Target, a DUF6285 domain-containing protein from Alphaproteobacteria: MGQRGRDVGRAADDRPARVRNRSRPRRPPGAGPVITHPKAEELTEAVAAWIEQIRPGLDPRNAFLARVAANALAAVTRELKQGPHAETAAQKRMAGLLGHGGPFEELNAELCERIRSGEFDVATPGLLEALRANTMEQLAIDQPSYRHEV

Starting minibinder, 92 residues: DRDRDRDRDRERAFEYRLLFNLLPMLLGPEYAGYRRLPQFDPEADTLQATFFSADKRPPPHLPPDDEHSDPESGIFVFFFTLEDLLALIAAA

Predicted structure:
């Protein structure tokens, strides 16, 4: 499988490959997205951009759904770029509340269960602070316009 | 006083998101199967909450979803005021 976008089959050969006879071998780095082998965040970014490009021509219902889709992809893009850091921070906060470490999903499920049962409530030391911090980081991913302070 | 309006909107967005985050904690583990995209609208003072479901089933224990939903794609749209979120939390 070739690497870079779009000239098929070139760089993978183990023999001295002849340079492909193309008038323009490559675009600059970052030239137009190619939906073949991009990083996941580049793929989601490219599809969201295409959706926004076509959205003005859609009927109102499909324009609404297209905006939802583009916003979801933008959130995924930010999550792919920022999420490991934010997830690690949330894990640390939850581990402090729960008294042990663990995978994010397991810690989150346990925290939810303790809140649901009433074992954790507004008087639980550190709970509100952790929820506020987690919420601020989630806003940065989902709707970043509301995290900046002027 | 534009700075105060922006600070107010940021605080309101935070209030909506904090309450919205409490719903899956209170309503149960079945909500773990839904990716959620909350989007605060300061002009309408509402939270547009979109739930994405691979099984194409609406999230349980919520009011009816909005007419903009697309169940065939597994997209379920809700519009909540802050009072709506508080009522859902109180009923849990």
């Amino acid at each position: 499988m070739g690497q870079r976008g779009r000239d098929v089959g070139r760089a993978a050969d183990d023999r001295p490959a002849r340079v492909r006879n193309r008038s323009r071998p490559r675009r600059p780095p970052g030239a137009g997205p190619v939906i073949t082998h991009p990083k996941a965040e580049e793929l989601t970014e490219a599809v969201a951009a295409w959706i926004e490009q076509i959205r003005p021509g859609l009927d109102p219902r499909n324009a609404f759904l297209a905006r939802v889709a583009a916003n979801a992809l933008a959130a995924v893009t930010r999550e792919l770029k920022q999420g490991p850091h934010a997830e690690t921070a949330a894990q640390k906060r939850m581990a402090g509340l729960l008294g042990h470490g663990g995978p994010f999903e397991e810690l989150n499920a346990e925290l939810c269960e303790r809140i649901r049962s009433g074992e954790f409530d507004v008087a639980t030391p550190g709970l509100l602070e952790a929820l506020r911090a987690n919420t601020m980081e989630q806003l940065a991913i989902d709707q970043p316009s509301y995290r900046h302070e002027v | 006083d534009r700075d105060r309006d922006r600070d107010r909107d940021r605080e309101r967005a935070f209030e909506y998101r904090l309450l919205f985050n409490l719903l899956p904690m209170l309503l149960g583990p079945e909500y773990a199967g839904y990716r959620r995209l909350p989007q605060f609208d300061p002009e309408a003072d509402t939270l547009q909450a979109t739930f994405f479901s691979a099984d194409k089933r609406p999230p349980p224990h919520l009011p009816p979803d909005d007419e903009h939903s697309d169940p065939e794609s597994g997209i379920f749209v809700f519009f909540f005021t802050l009072e709506d979120l508080l009522a859902l939390i109180a009923a849990a």

The site has two main parts. The binder's first helix lies along target residues Leu131 to Asp142, reaching Cys112 at one end and the loop bearing Tyr146 and His148 at the other. Its strands and loops cover a helical surface that includes target Phe64, Val68 and Ala72. All structures and outcomes here are computed predictions, and real binding may differ.

## Round 1: F14L, Q48R, F52I

With F14L, Q48R and F52I, predicted binding drops sharply. In the starting design, binder Phe14 rests against target Arg132, Thr135 and Met136, Gln48 against target Phe64, and Phe52 against target Val68 and Ala72. The variant cannot be placed reliably on the target, so its contacts offer no explanation. The starting design remains the current lead.

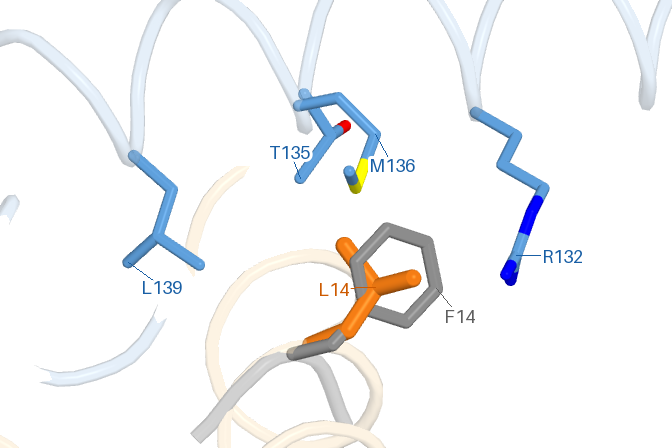
F14L beside target Arg132, Thr135 and Met136, with the old side chain gray, the new one orange and the target blue. Only one of the repeated predictions is pictured each time, with dashes for its possible hydrogen bonds; the text follows the consensus of the predictions, so the two can differ.

## Round 2: D9T, R17L, M25Y

Against the current lead, the D9T, R17L, M25Y variant loses on predicted affinity and is dropped. Leucine cannot reproduce binder Arg17's salt bridge to target Asp142 or its hydrogen bond to Gln138. Binder Tyr25 gives up target Leu131 and Arg116, while Thr9 still meets target Tyr146. Lost polar bonds may contribute, though no change is isolated.

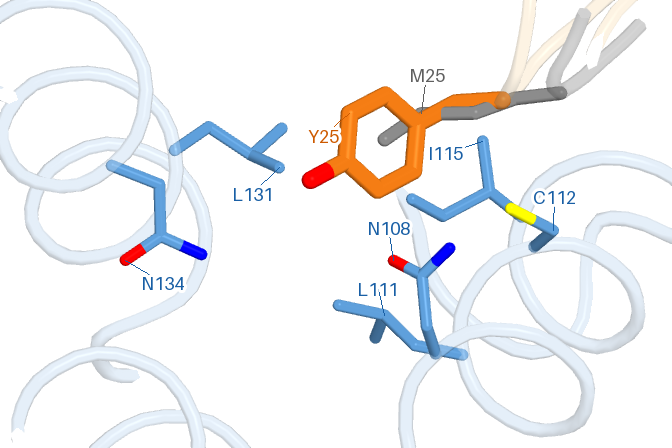
M25Y near target Cys112, Ile115 and Leu131.

## Round 3: F14R, Q48Y, H68D

For F14R, Q48Y and H68D, the predicted verdict is strongly unfavorable, and none is kept. No credible complex emerges. Charged side chains replace binder Phe14, which lay against target Met136, and binder His68, which lay against target Phe64; these nonpolar partners may suit charge poorly.

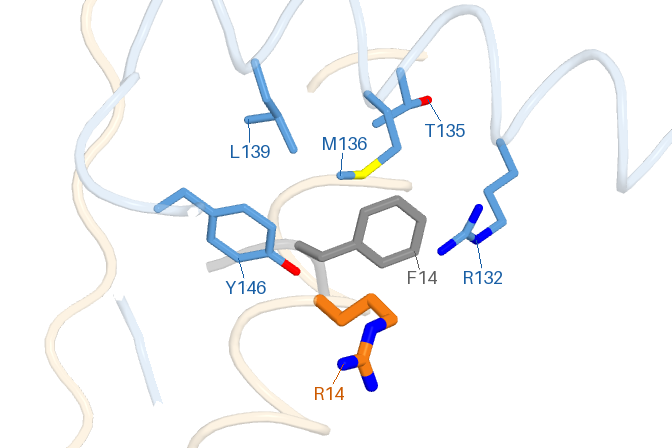
F14R near target Arg132, Met136 and Leu139.

## Round 4: R10Q, P38H, Q48F

R10Q, P38H and Q48F bring a large predicted loss in complex formation and are discarded. They replace binder Arg10 beside target Tyr146 and His148, Pro38 at the interface's edge, and Gln48 beside target Phe64. The new contacts cannot be resolved. Arginine, tyrosine and phenylalanine at binder position 48 have all accompanied large losses, suggesting limited room, although none came alone.

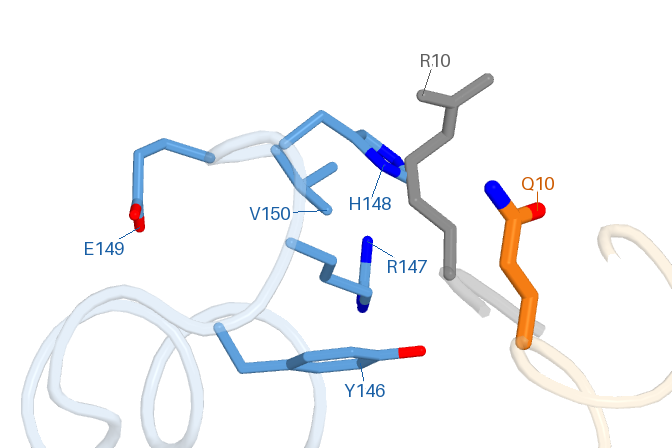
R10Q beside target Tyr146, Arg147 and His148.

## Round 5: F14L, L37F, F40Y

With F14L, L37F and F40Y, modelled binding holds about steady, so the current lead stays. Binder Leu14 trades target Arg132 for Leu139 and His148, and binder Phe37 trades target Asn71 for Ala75 and Val76. Binder Tyr40 keeps the backbone hydrogen bond to target Gln143. Packing lost by binder Arg17 and Leu18 may offset any gains.

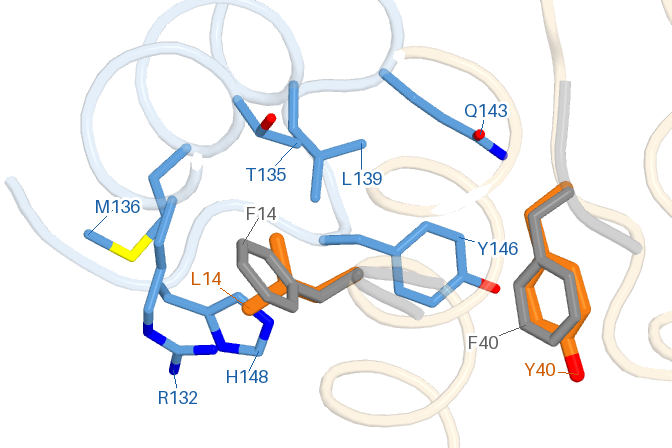
F14L and F40Y with target Met136, Leu139, Gln143 and Tyr146.

## Round 6: R17Q, F51Y

The R17Q, F51Y variant wins on predicted affinity and becomes the current lead. Binder Gln17 retains arginine's packing but exchanges its polar links for hydrogen bonds to target Asp142 and Gln143. Binder Met25 gains target Leu111, although binder Asn21 loses its hydrogen bonds. An amide can engage this polar patch as leucine cannot, which may explain the gain. Binder Tyr51 makes no lasting target contact but could help indirectly.

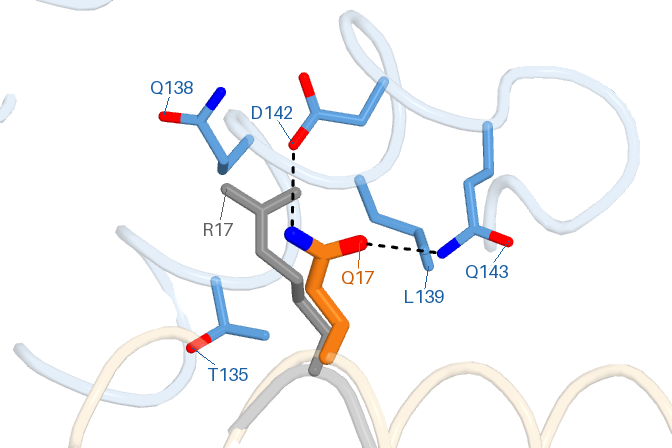
R17Q among target Gln138, Leu139, Asp142 and Gln143.

## Round 7: P29D, P63D

For P29D and P63D, the computed binding verdict is neutral, and the pair is set aside. Neither binder loop position holds on to the target before or after. Binder Gln39 picks up a hydrogen bond to the backbone of target Asp142, without evident benefit.

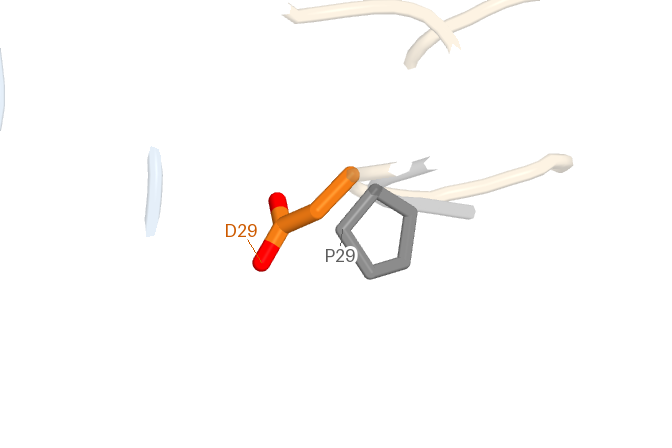
P29D, with no target residue close enough to draw.

## Round 8: F14L, L37F, E72D

F14L, L37F and E72D yield a predicted gain in complex formation, and all are carried forward. Binder Leu14 keeps every partner that Phe14 has in the current lead. Binder Phe37 again reaches target Ala72, Ala75 and Val76, a nonpolar patch suited to a broad ring, while binder Asp72 stays off the interface. The first two changes were part of a tie in round 5, so the difference may lie in the new background, the absence of F40Y, or E72D.

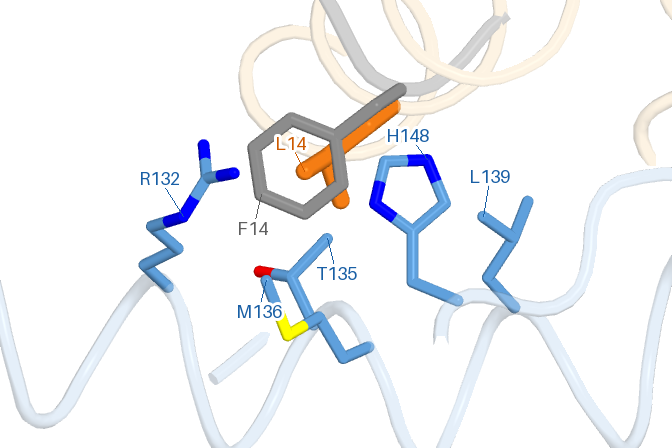
F14L among target Arg132, Met136, Leu139 and His148.

## Round 9: A13L, L26V

With A13L and L26V, predicted binding falls steeply, and the current lead stands. Binder Leu13 adds target Leu139 to its contact with Tyr146, but binder Asp9 and Arg10 lose that tyrosine, and Arg10 loses its backbone hydrogen bond to target His148. The larger side chain may push the target loop away from the helix. Binder position 26 only grazes the target either way.

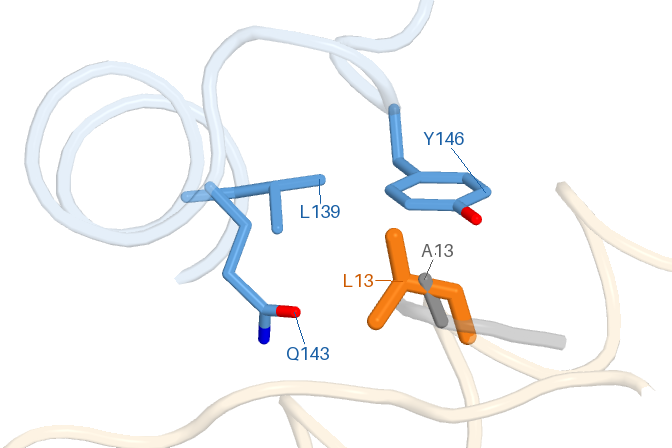
A13L beside target Leu139, Gln143 and Tyr146.

## Round 10: A13L, P24D, R36E

Against the current lead, the A13L, P24D, R36E variant loses heavily on predicted affinity and is dropped. Binder Leu13 again reaches target Leu139, while contacts to target Tyr146 and His148 disappear nearby. Binder positions 24 and 36 have no stable target partners. The repeated pattern points to crowding at position 13, though the new charges could also matter.

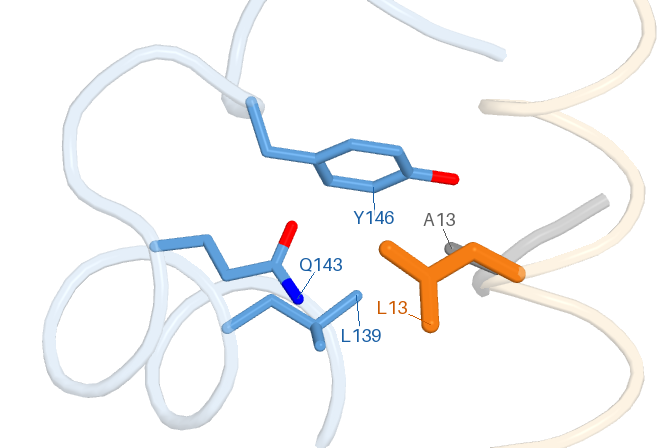
A13L with target Leu139, Gln143 and Tyr146.

## Round 11: D9L, P29D, R36F

For D9L, P29D and R36F, the predicted verdict is favorable, and the variant becomes the current lead. Binder Leu9 meets target Tyr146 as aspartate did, and a hydrocarbon plausibly suits the ring better. Binder Asp29 only brushes target Arg116, and binder Phe36 finds no steady partner. Elsewhere, binder Arg35 gains a salt bridge to target Asp142, while binder Phe52 and Ile75 reach target Ala69 and Leu65, respectively. No single change can take the credit.

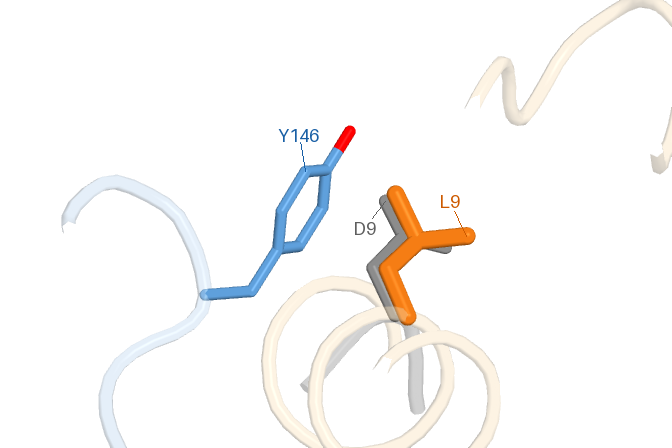
D9L beside target Tyr146.

## Round 12: Q48I, F52I

Q48I and F52I make little difference to predicted complex formation and are not adopted. Binder Ile48 leaves target Phe64, and binder Ile52 merely skims target Val68, Ala69 and Ala72. The thinner contacts do not explain the tie; perhaps isoleucine's preference for strands compensates.

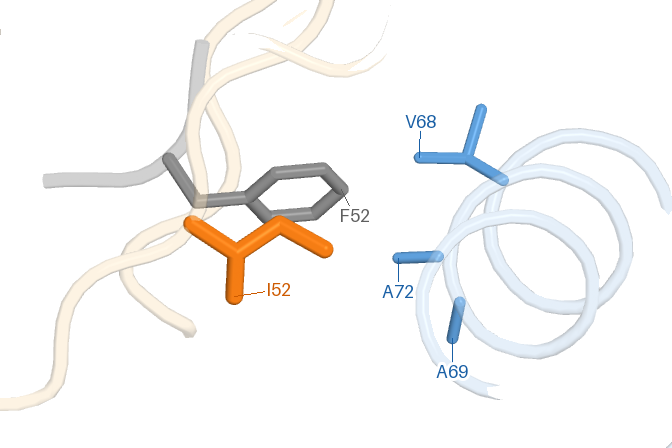
F52I near target Val68, Ala69 and Ala72.

## Round 13: A13L, F40L, T50N

With A13L, F40L and T50N, modelled binding drops sharply, so none is kept. Binder Leu13 still touches target Tyr146, but binder Arg10 and Leu14 lose links to target His148, again suggesting crowding. Binder Leu40 lacks Phe40's backbone hydrogen bond to target Gln143, a possible further cost. Binder Asn50 stays against target Val68.

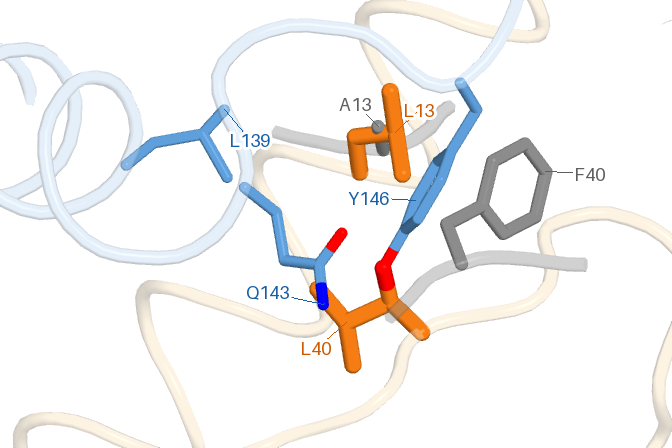
F40L and A13L near target Leu139, Gln143 and Tyr146.

## Round 14: Q17S, F37Q

The Q17S, F37Q variant loses to the current lead on predicted affinity and is discarded. Binder Ser17 appears too short to keep glutamine's hydrogen bonds to target Asp142 and Gln143. Binder Gln37 bonds to the backbone of target Asp142 but abandons Ala75 and Val76. Binder Arg35 also loses its bridge to that aspartate. Either change could be responsible.

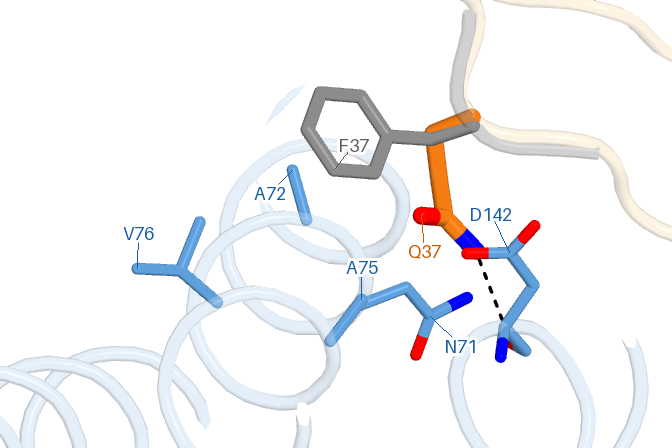
F37Q near target Ala72, Ala75, Val76 and Asp142.

## Round 15: A13M, T50L

For A13M and T50L, the computed verdict is strongly unfavorable, leaving the current lead in place. Larger side chains replace binder Ala13 against target Tyr146 and binder Thr50 against target Val68. Crowding would fit the A13L results, but without a dependable complex it remains a guess.

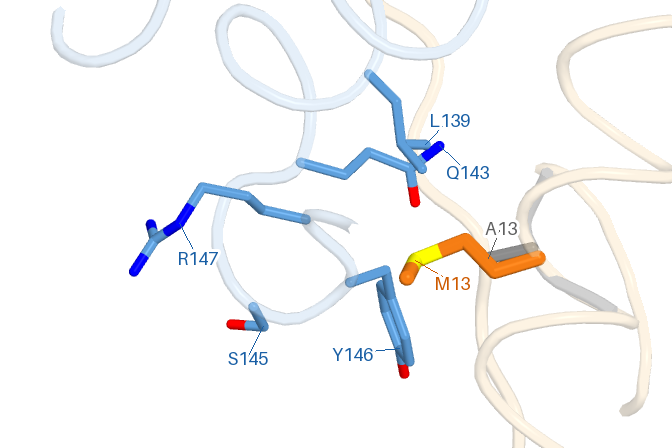
A13M laid onto the earlier design's pose, near target Leu139, Gln143 and Tyr146.

The best design comes from round 11 and carries D9L, F14L, R17Q, P29D, R36F, L37F, F51Y and E72D. It is predicted to bind far better than the start, through a confidently modelled interface.

Final sequence: DRDRDRDRLRERALEYQLLFNLLPMLLGDEYAGYRFFPQFDPEADTLQATYFSADKRPPPHLPPDDEHSDPDSGIFVFFFTLEDLLALIAAA

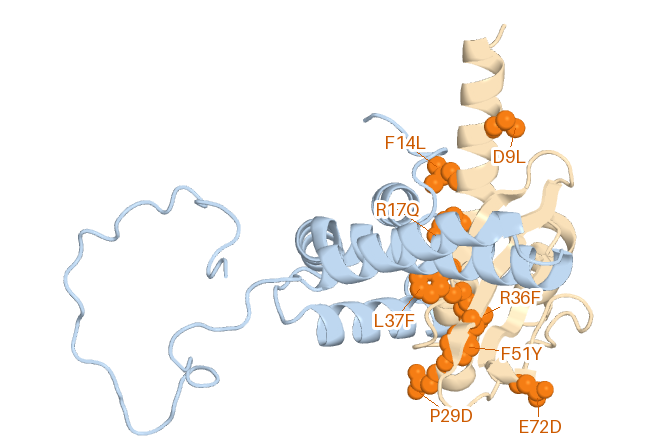
The final complex, with the target pale blue, the binder pale orange and the changed side chains as orange spheres.

Along the binder's first helix, the predictions favor leucine at 9 against target Tyr146, a small alanine at 13, and leucine or phenylalanine at 14 against target Met136. They also favor glutamine at 17, able to hydrogen-bond to target Asp142 and Gln143. On the first strand, the preferred design places phenylalanine at 37 over target Ala72, Ala75 and Val76, and keeps the backbone bond from binder Phe40 to target Gln143. Binder positions 48 and 52 tolerate isoleucine together.

The same predictions argue against bulk at 13, arginine at 14, leucine or serine at 17, glutamine at 37, and arginine or aromatic rings at 48. Because every round combined changes, each preference remains an inference.